The nanobody in this run covered a patch of strands and adjoining loops on a CMP/dCMP-type deaminase domain-containing protein from Scenedesmaceae. The patch offered aromatic and aliphatic side chains, exposed backbone and acidic residues at its edges. All structures and outcomes here came from computational prediction, and none was measured at the bench.

Target: MHPQFRSKVMFACFTAETSFSFASAGDHTDTPSCCAERNLLAAWVARASRAGVPRHQVVHWVRRKAGGSITVWRHLADGSLGVSVPCVVCKAALARFDLRVTCMVAPGQWYCGRLTEPGAPTAKATSAQRRFKFKS

Starting nanobody: QVKLEESGGGLVQAGGSLRLSCAASGSTSSINAMGWFRQAPGKEREFVADILLRIGSTYYADSVKGRFTIYRDNYKNTVYLQMNSLKPEDTAVYYCNAFDTRSRETYWGQGTQVTVSS

Computed backbone of the complex, before any changes:
Amino acid sequence: MHPQFRSKVMFACFTAETSFSFASAGDHTDTPSCCAERNLLAAWVARASRAGVPRHQVVHWVRRKAGGSITVWRHLADGSLGVSVPCVVCKAALARFDLRVTCMVAPGQWYCGRLTEPGAPTAKATSAQRRFKFKS
Amino acid sequence: QVKLEESGGGLVQAGGSLRLSCAASGSTSSINAMGWFRQAPGKEREFVADILLRIGSTYYADSVKGRFTIYRDNYKNTVYLQMNSLKPEDTAVYYCNAFDTRSRETYWGQGTQVTVSS
């Protein structure tokens, strides 16, 4: 049972410095951007593992390979762009990697910066996160 | 650092079409998105359309969806707004904008007048 056929929202993230790299949201989240960011980070963590990066260096290695920044966008059901502020779980993950985030905060209005700095858009919990108690 | 120049405005009869252009110059390599806003006399500036340049994804205000199309040229420095089936309610000054991730600022053009007569 996967409702992704009707409500799937594609989110793609990429590294600006060295290569285009992206991921999309998972099937079981209804958050605008939550799974794309975490899926991308997980893929890069796996890359670090395969490259023999010691565990304590993985976060720094991933941040360096990502070029320090990530762009997050969301497609609405009609294919158009939507607000793409990361959820509270993804905000915590992105902060752990010290990444700048570019995301849409309102129609035609974009934010670029760390999500923990003054002026950053407010992250919200997803419906699933609220239902099962947020732990980040 | 970024200069935007709009063109293509003018007077047109209802049901007609116009194409607006916005040319970006200066330090354009980190522009994330470009878009259009409009402002009618006595009203607040309102969103019309936006395009995420790297991916080509677009977004439209409900009031223009299906009638207006935003797109970029092959050189990535010019964005167009094709406006079809124009209505008197579309009469406004149209402003191009661009968001630059390096400066973290939004740049605005000077505006171009669109007047739709009945």

Numbering ran sequentially along each chain, without an antibody scheme. Each round made swaps in the incumbent, the best binder so far, and was judged against it.

Round 1 tried N32F in CDR1, where the binder's Asn32 lay against target Thr102 and Trp110. The swap was predicted to diminish binding, and the starting design stayed. No reliable pose emerged, so contacts could not explain the loss, though the larger ring may have been hard to fit in this setting.

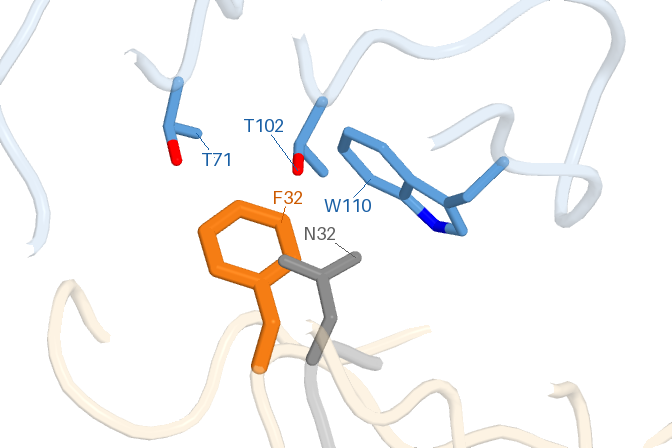
N32F near target Thr71, Thr102 and Trp110, with the old side chain gray, the new one orange and target residues blue. Each close-up shows one of several predicted models, with close polar atoms joined by dashes; the text goes by what most predictions agree on, which may be fewer bonds.

Round 2 paired L52M and R54K in CDR2. Leu52 rested on target Trp73, Leu81 and Trp110, while Arg54 only grazed target Phe20. Together they were predicted to boost binding, and the variant became the incumbent. Met52 kept the same partners, and Lys54 formed a hydrogen bond to the backbone of target Thr15. Flexible methionine may have settled better between the tryptophans, but neither swap could be credited alone.

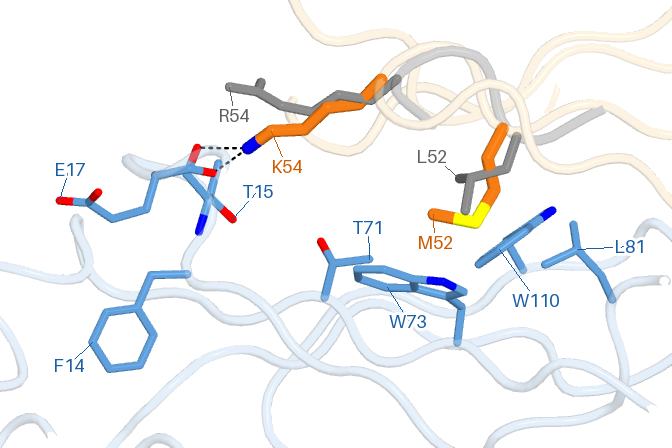
L52M and R54K with target residues including Thr15, Trp73, Leu81 and Trp110.

Round 3 combined A33V in CDR1 with F99L in CDR3. Ala33 touched target Trp110, and Phe99 lay across target Trp110, Tyr111 and Cys112. The pair was predicted to diminish binding sharply and was dropped. The complex could not be placed with confidence. Branched valine may have crowded the tryptophan, leucine may have been a poor substitute for a flat ring, or both.

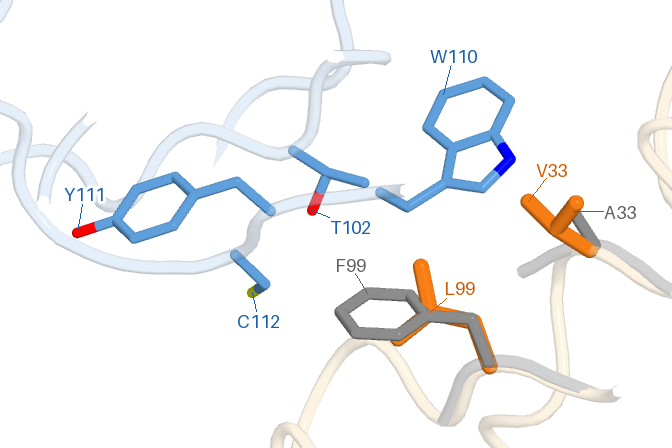
A33V and F99L overlaid on the incumbent's pose, near target Thr102, Trp110, Tyr111 and Cys112.

Round 4 brought N32F together with A33S. Asn32 still met target Thr102 and Trp110, and Ala33 met the same tryptophan. This combination was predicted to boost binding, and both swaps were carried forward. Phe32 retained the old contacts and reached target Thr71, while Ser33 added a hydrogen bond to target Trp110. The serine may have helped seat the ring that had fared poorly in round 1, although the CDR2 swaps had also arrived since then.

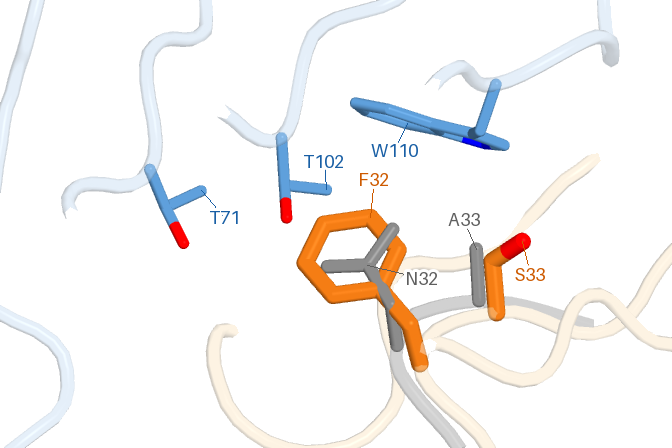
N32F and A33S beside target Thr71, Thr102 and Trp110.

Round 5 made the single swap Y59I in CDR2, where Tyr59 contacted target Ser80, Leu81 and Pro107. A boost in binding was predicted, making this the new incumbent. Ile59 gave up target Ser80, kept Leu81 and Pro107, and gained Met104. Its partners were now all nonpolar, which probably suited a compact aliphatic side chain better than a hydroxyl-bearing ring.

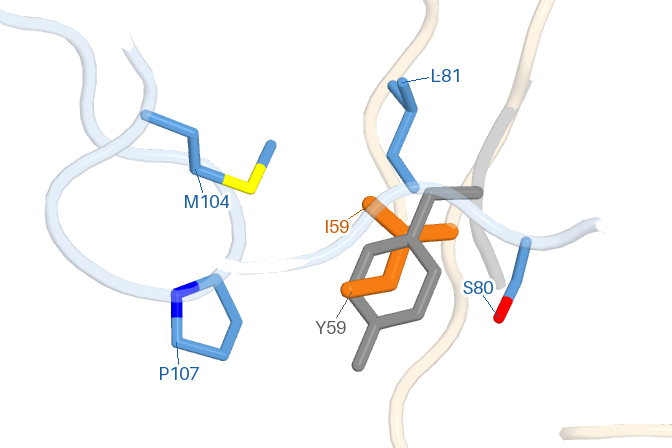
Y59I among target Ser80, Leu81, Met104 and Pro107.

Round 6 tested F99Y, adding a hydroxyl to the ring that covered target Trp110, Tyr111 and Cys112. Predicted binding was essentially unchanged, so Phe99 stayed. Tyr99 preserved those contacts and hydrogen-bonded to the backbone of target Cys112. The new bond perhaps only repaid the cost of taking the hydroxyl out of water.

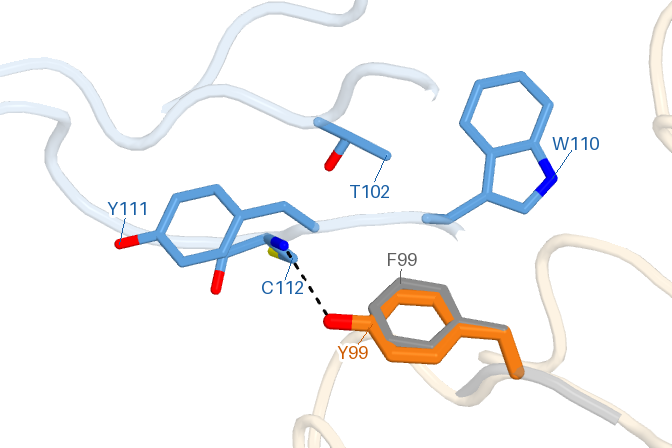
F99Y beside target Thr102, Trp110, Tyr111 and Cys112.

In round 7, N97V and F99S altered CDR3. Asn97 just brushed target Gly108, whereas Phe99 spanned target Trp110 through Cys112. The swaps were predicted to diminish binding greatly and were discarded. No dependable pose was found. Losing the ring's broad nonpolar face seemed the likelier cause, but the valine could not be cleared.

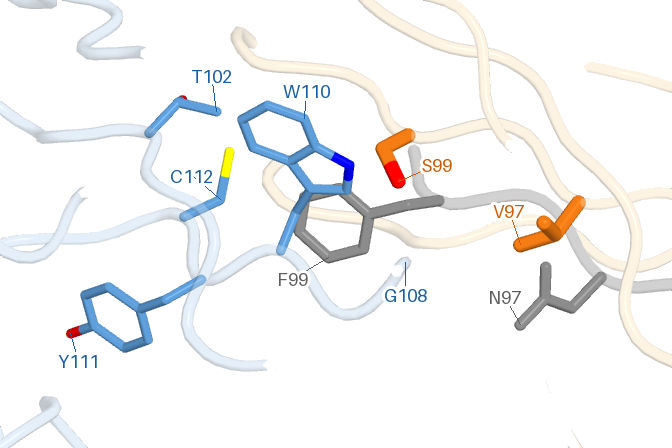
N97V and F99S near target Gly108, Trp110, Tyr111 and Cys112.

Round 8 joined M52D with R104Y. Met52 sat against target Trp73, Leu81 and Trp110, and Arg104 in CDR3 touched target Cys112 and formed a salt bridge with target Glu117. The variant was predicted to diminish binding severely, and the incumbent held. Its placement was uncertain. Either swap could have been costly, since aspartate brought charge to a hydrophobic site and tyrosine could not supply the salt bridge.

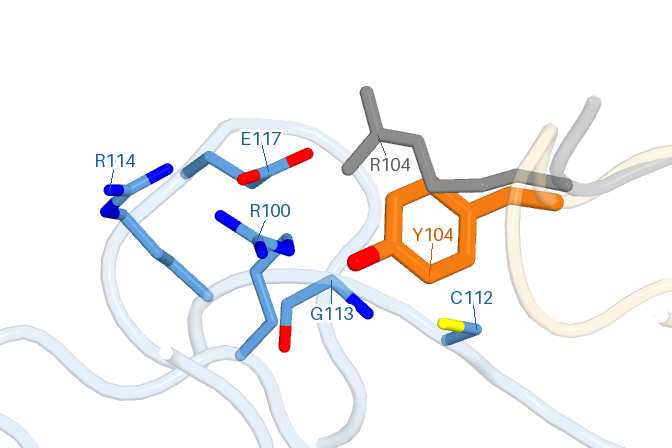
R104Y overlaid on the incumbent's pose, near target Cys112, Gly113, Arg114 and Glu117.

Round 9 applied F32A, trimming the ring that lay on target Thr71, Thr102 and Trp110. This was predicted to diminish binding by a wide margin and was not kept. The nanobody adopted a different pose, with Ala32 against target Trp73. A methyl group was probably too small to support the earlier arrangement.

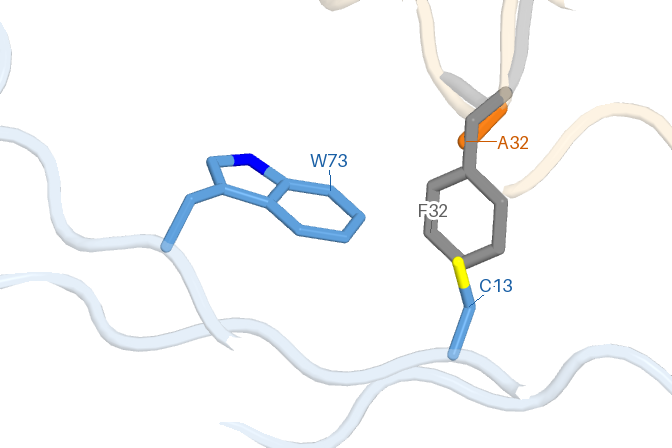
F32A with the two binders superimposed, near target Cys13 and Trp73.

Round 10 coupled S33V with R104Y. Ser33 touched and hydrogen-bonded to target Trp110, and Arg104 met target Cys112 and Glu117. Predicted binding was heavily diminished, so neither swap survived. Without a trustworthy pose, the cause remained open. The new side chains could reproduce neither the serine's hydrogen bond nor the arginine's charge pairing.

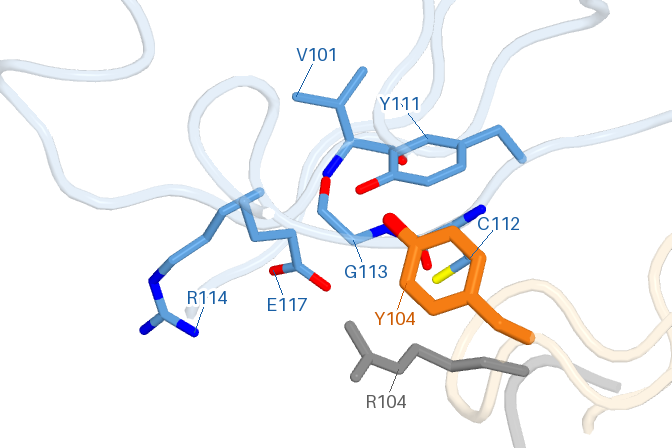
R104Y superimposed on the incumbent's pose, beside target Tyr111, Cys112, Arg114 and Glu117.

Round 11 introduced F32L and S33I. Phe32 covered target Thr71, Thr102 and Trp110, with Ser33 bonded to that tryptophan. The two were predicted to diminish binding steeply and were set aside. No convincing complex formed. Leucine offered less flat surface, and isoleucine replaced a hydroxyl with branched bulk, so either may have upset the fit.

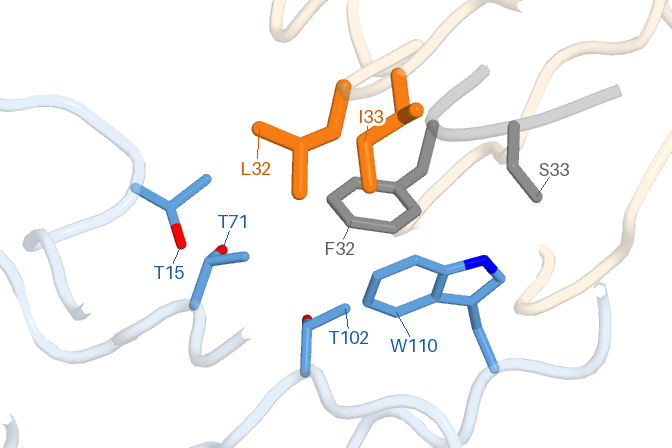
F32L and S33I near target Thr71, Thr102 and Trp110.

Round 12 made D50L and T58L in CDR2. Asp50 touched target Gly108 and hydrogen-bonded to target Trp110, while Thr58 shared a backbone-to-backbone hydrogen bond with target Leu81. The prediction was for greatly diminished binding, leaving the incumbent in place. The pose changed, with Leu50 meeting target Phe11 and Leu58 making no consistent contact. Leucine could in principle have kept a backbone bond, so losing the aspartate's side-chain bond was a plausible but unproven cause.

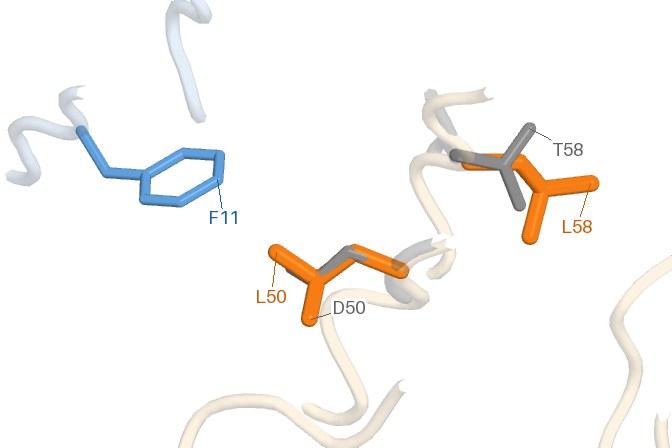
D50L and T58L with the two binders superimposed, showing target Phe11.

Round 13 combined K54Y and F99L. Lys54 by now had no persistent target contact, while Phe99 still rested on target Trp110, Tyr111 and Cys112. The pair was predicted to diminish binding strongly and was rejected. No pose could be trusted. Suspicion fell on the lost ring, as in rounds 3 and 7, though it was never removed alone.

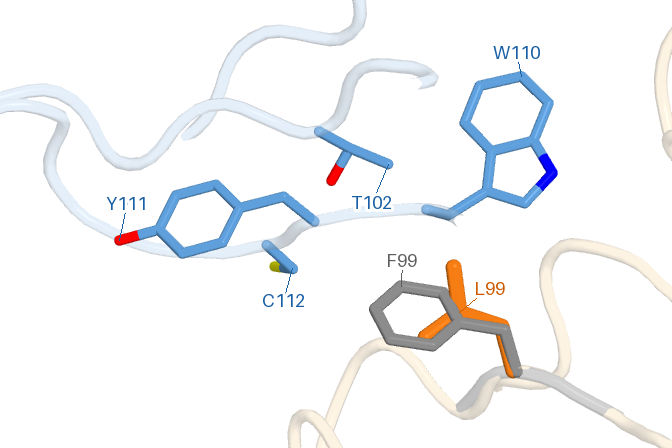
F99L overlaid on the incumbent's pose, near target Trp110, Tyr111 and Cys112.

Round 14 tried S33F alone, replacing the serine that touched and hydrogen-bonded to target Trp110. It was predicted to diminish binding drastically, and Ser33 remained. The model found no secure placement. Since alanine had been tolerated here without a hydrogen bond, crowding was the more likely explanation.

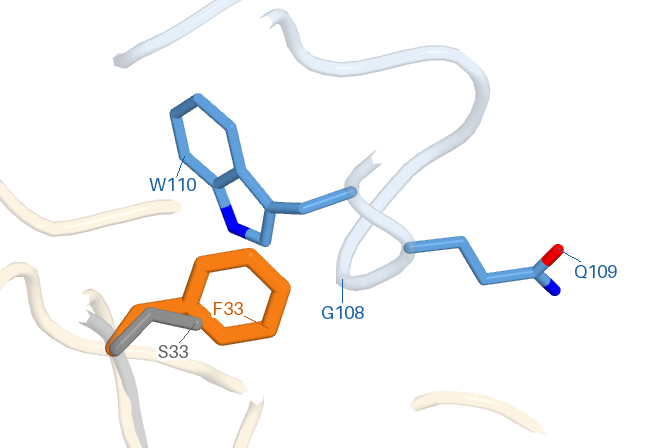
S33F overlaid on the incumbent's pose, beside target Gly108, Gln109 and Trp110.

Round 15 paired F99Y with T101S in CDR3. Phe99 lay on target Trp110, Tyr111 and Cys112, and Thr101 touched that cysteine. Binding was predicted to be much diminished, and the incumbent stood. Tyr99 again bonded to the backbone of target Cys112 but lost target Tyr111, while Ser101 still touched the cysteine. Because F99Y alone had been neutral, T101S was implicated, at least alongside tyrosine. Threonine's methyl may have steadied the loop, but the small contact changes did not explain so large a loss.

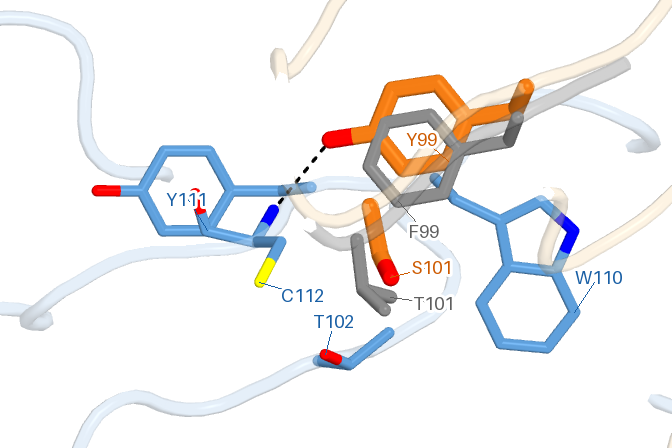
F99Y and T101S near target Thr102, Trp110, Tyr111 and Cys112.

The best design overall was the incumbent from round 5, carrying N32F, A33S, L52M, R54K and Y59I. It had a confidently modelled interface and was predicted to bind far better than the start.

Final nanobody: QVKLEESGGGLVQAGGSLRLSCAASGSTSSIFSMGWFRQAPGKEREFVADIMLKIGSTIYADSVKGRFTIYRDNYKNTVYLQMNSLKPEDTAVYYCNAFDTRSRETYWGQGTQVTVSS

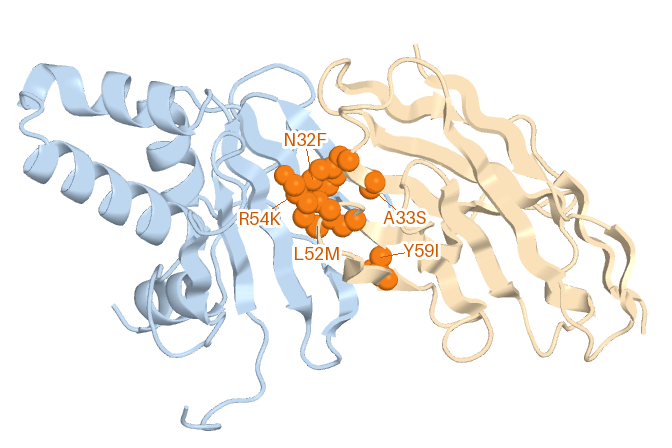
The whole final complex, with the target pale blue, the binder pale orange and side chains that differ from the start as orange spheres.

The predictions favored a binder that surrounded target Trp110 with phenylalanine at 32 paired with small, polar serine at 33, hydrogen-bonding aspartate at 50, methionine at 52 and an aromatic ring at 99. They also favored isoleucine at 59 against target Leu81, Met104 and Pro107, and keeping threonine at 101. The best model retained the backbone bond from binder Thr58 to target Leu81, and salt bridges from binder Lys65 and Arg104 to target Asp78 and Glu117, though none was tested in isolation.

The clearest things to avoid were a large ring at 33 and trimming Phe32 to alanine. On the weaker evidence of paired swaps, the predictions also disfavored branched residues at 33, a nonaromatic residue at 99, negative charge at 52, serine at 101, and replacing the binder's Asp50 or Arg104 with uncharged side chains.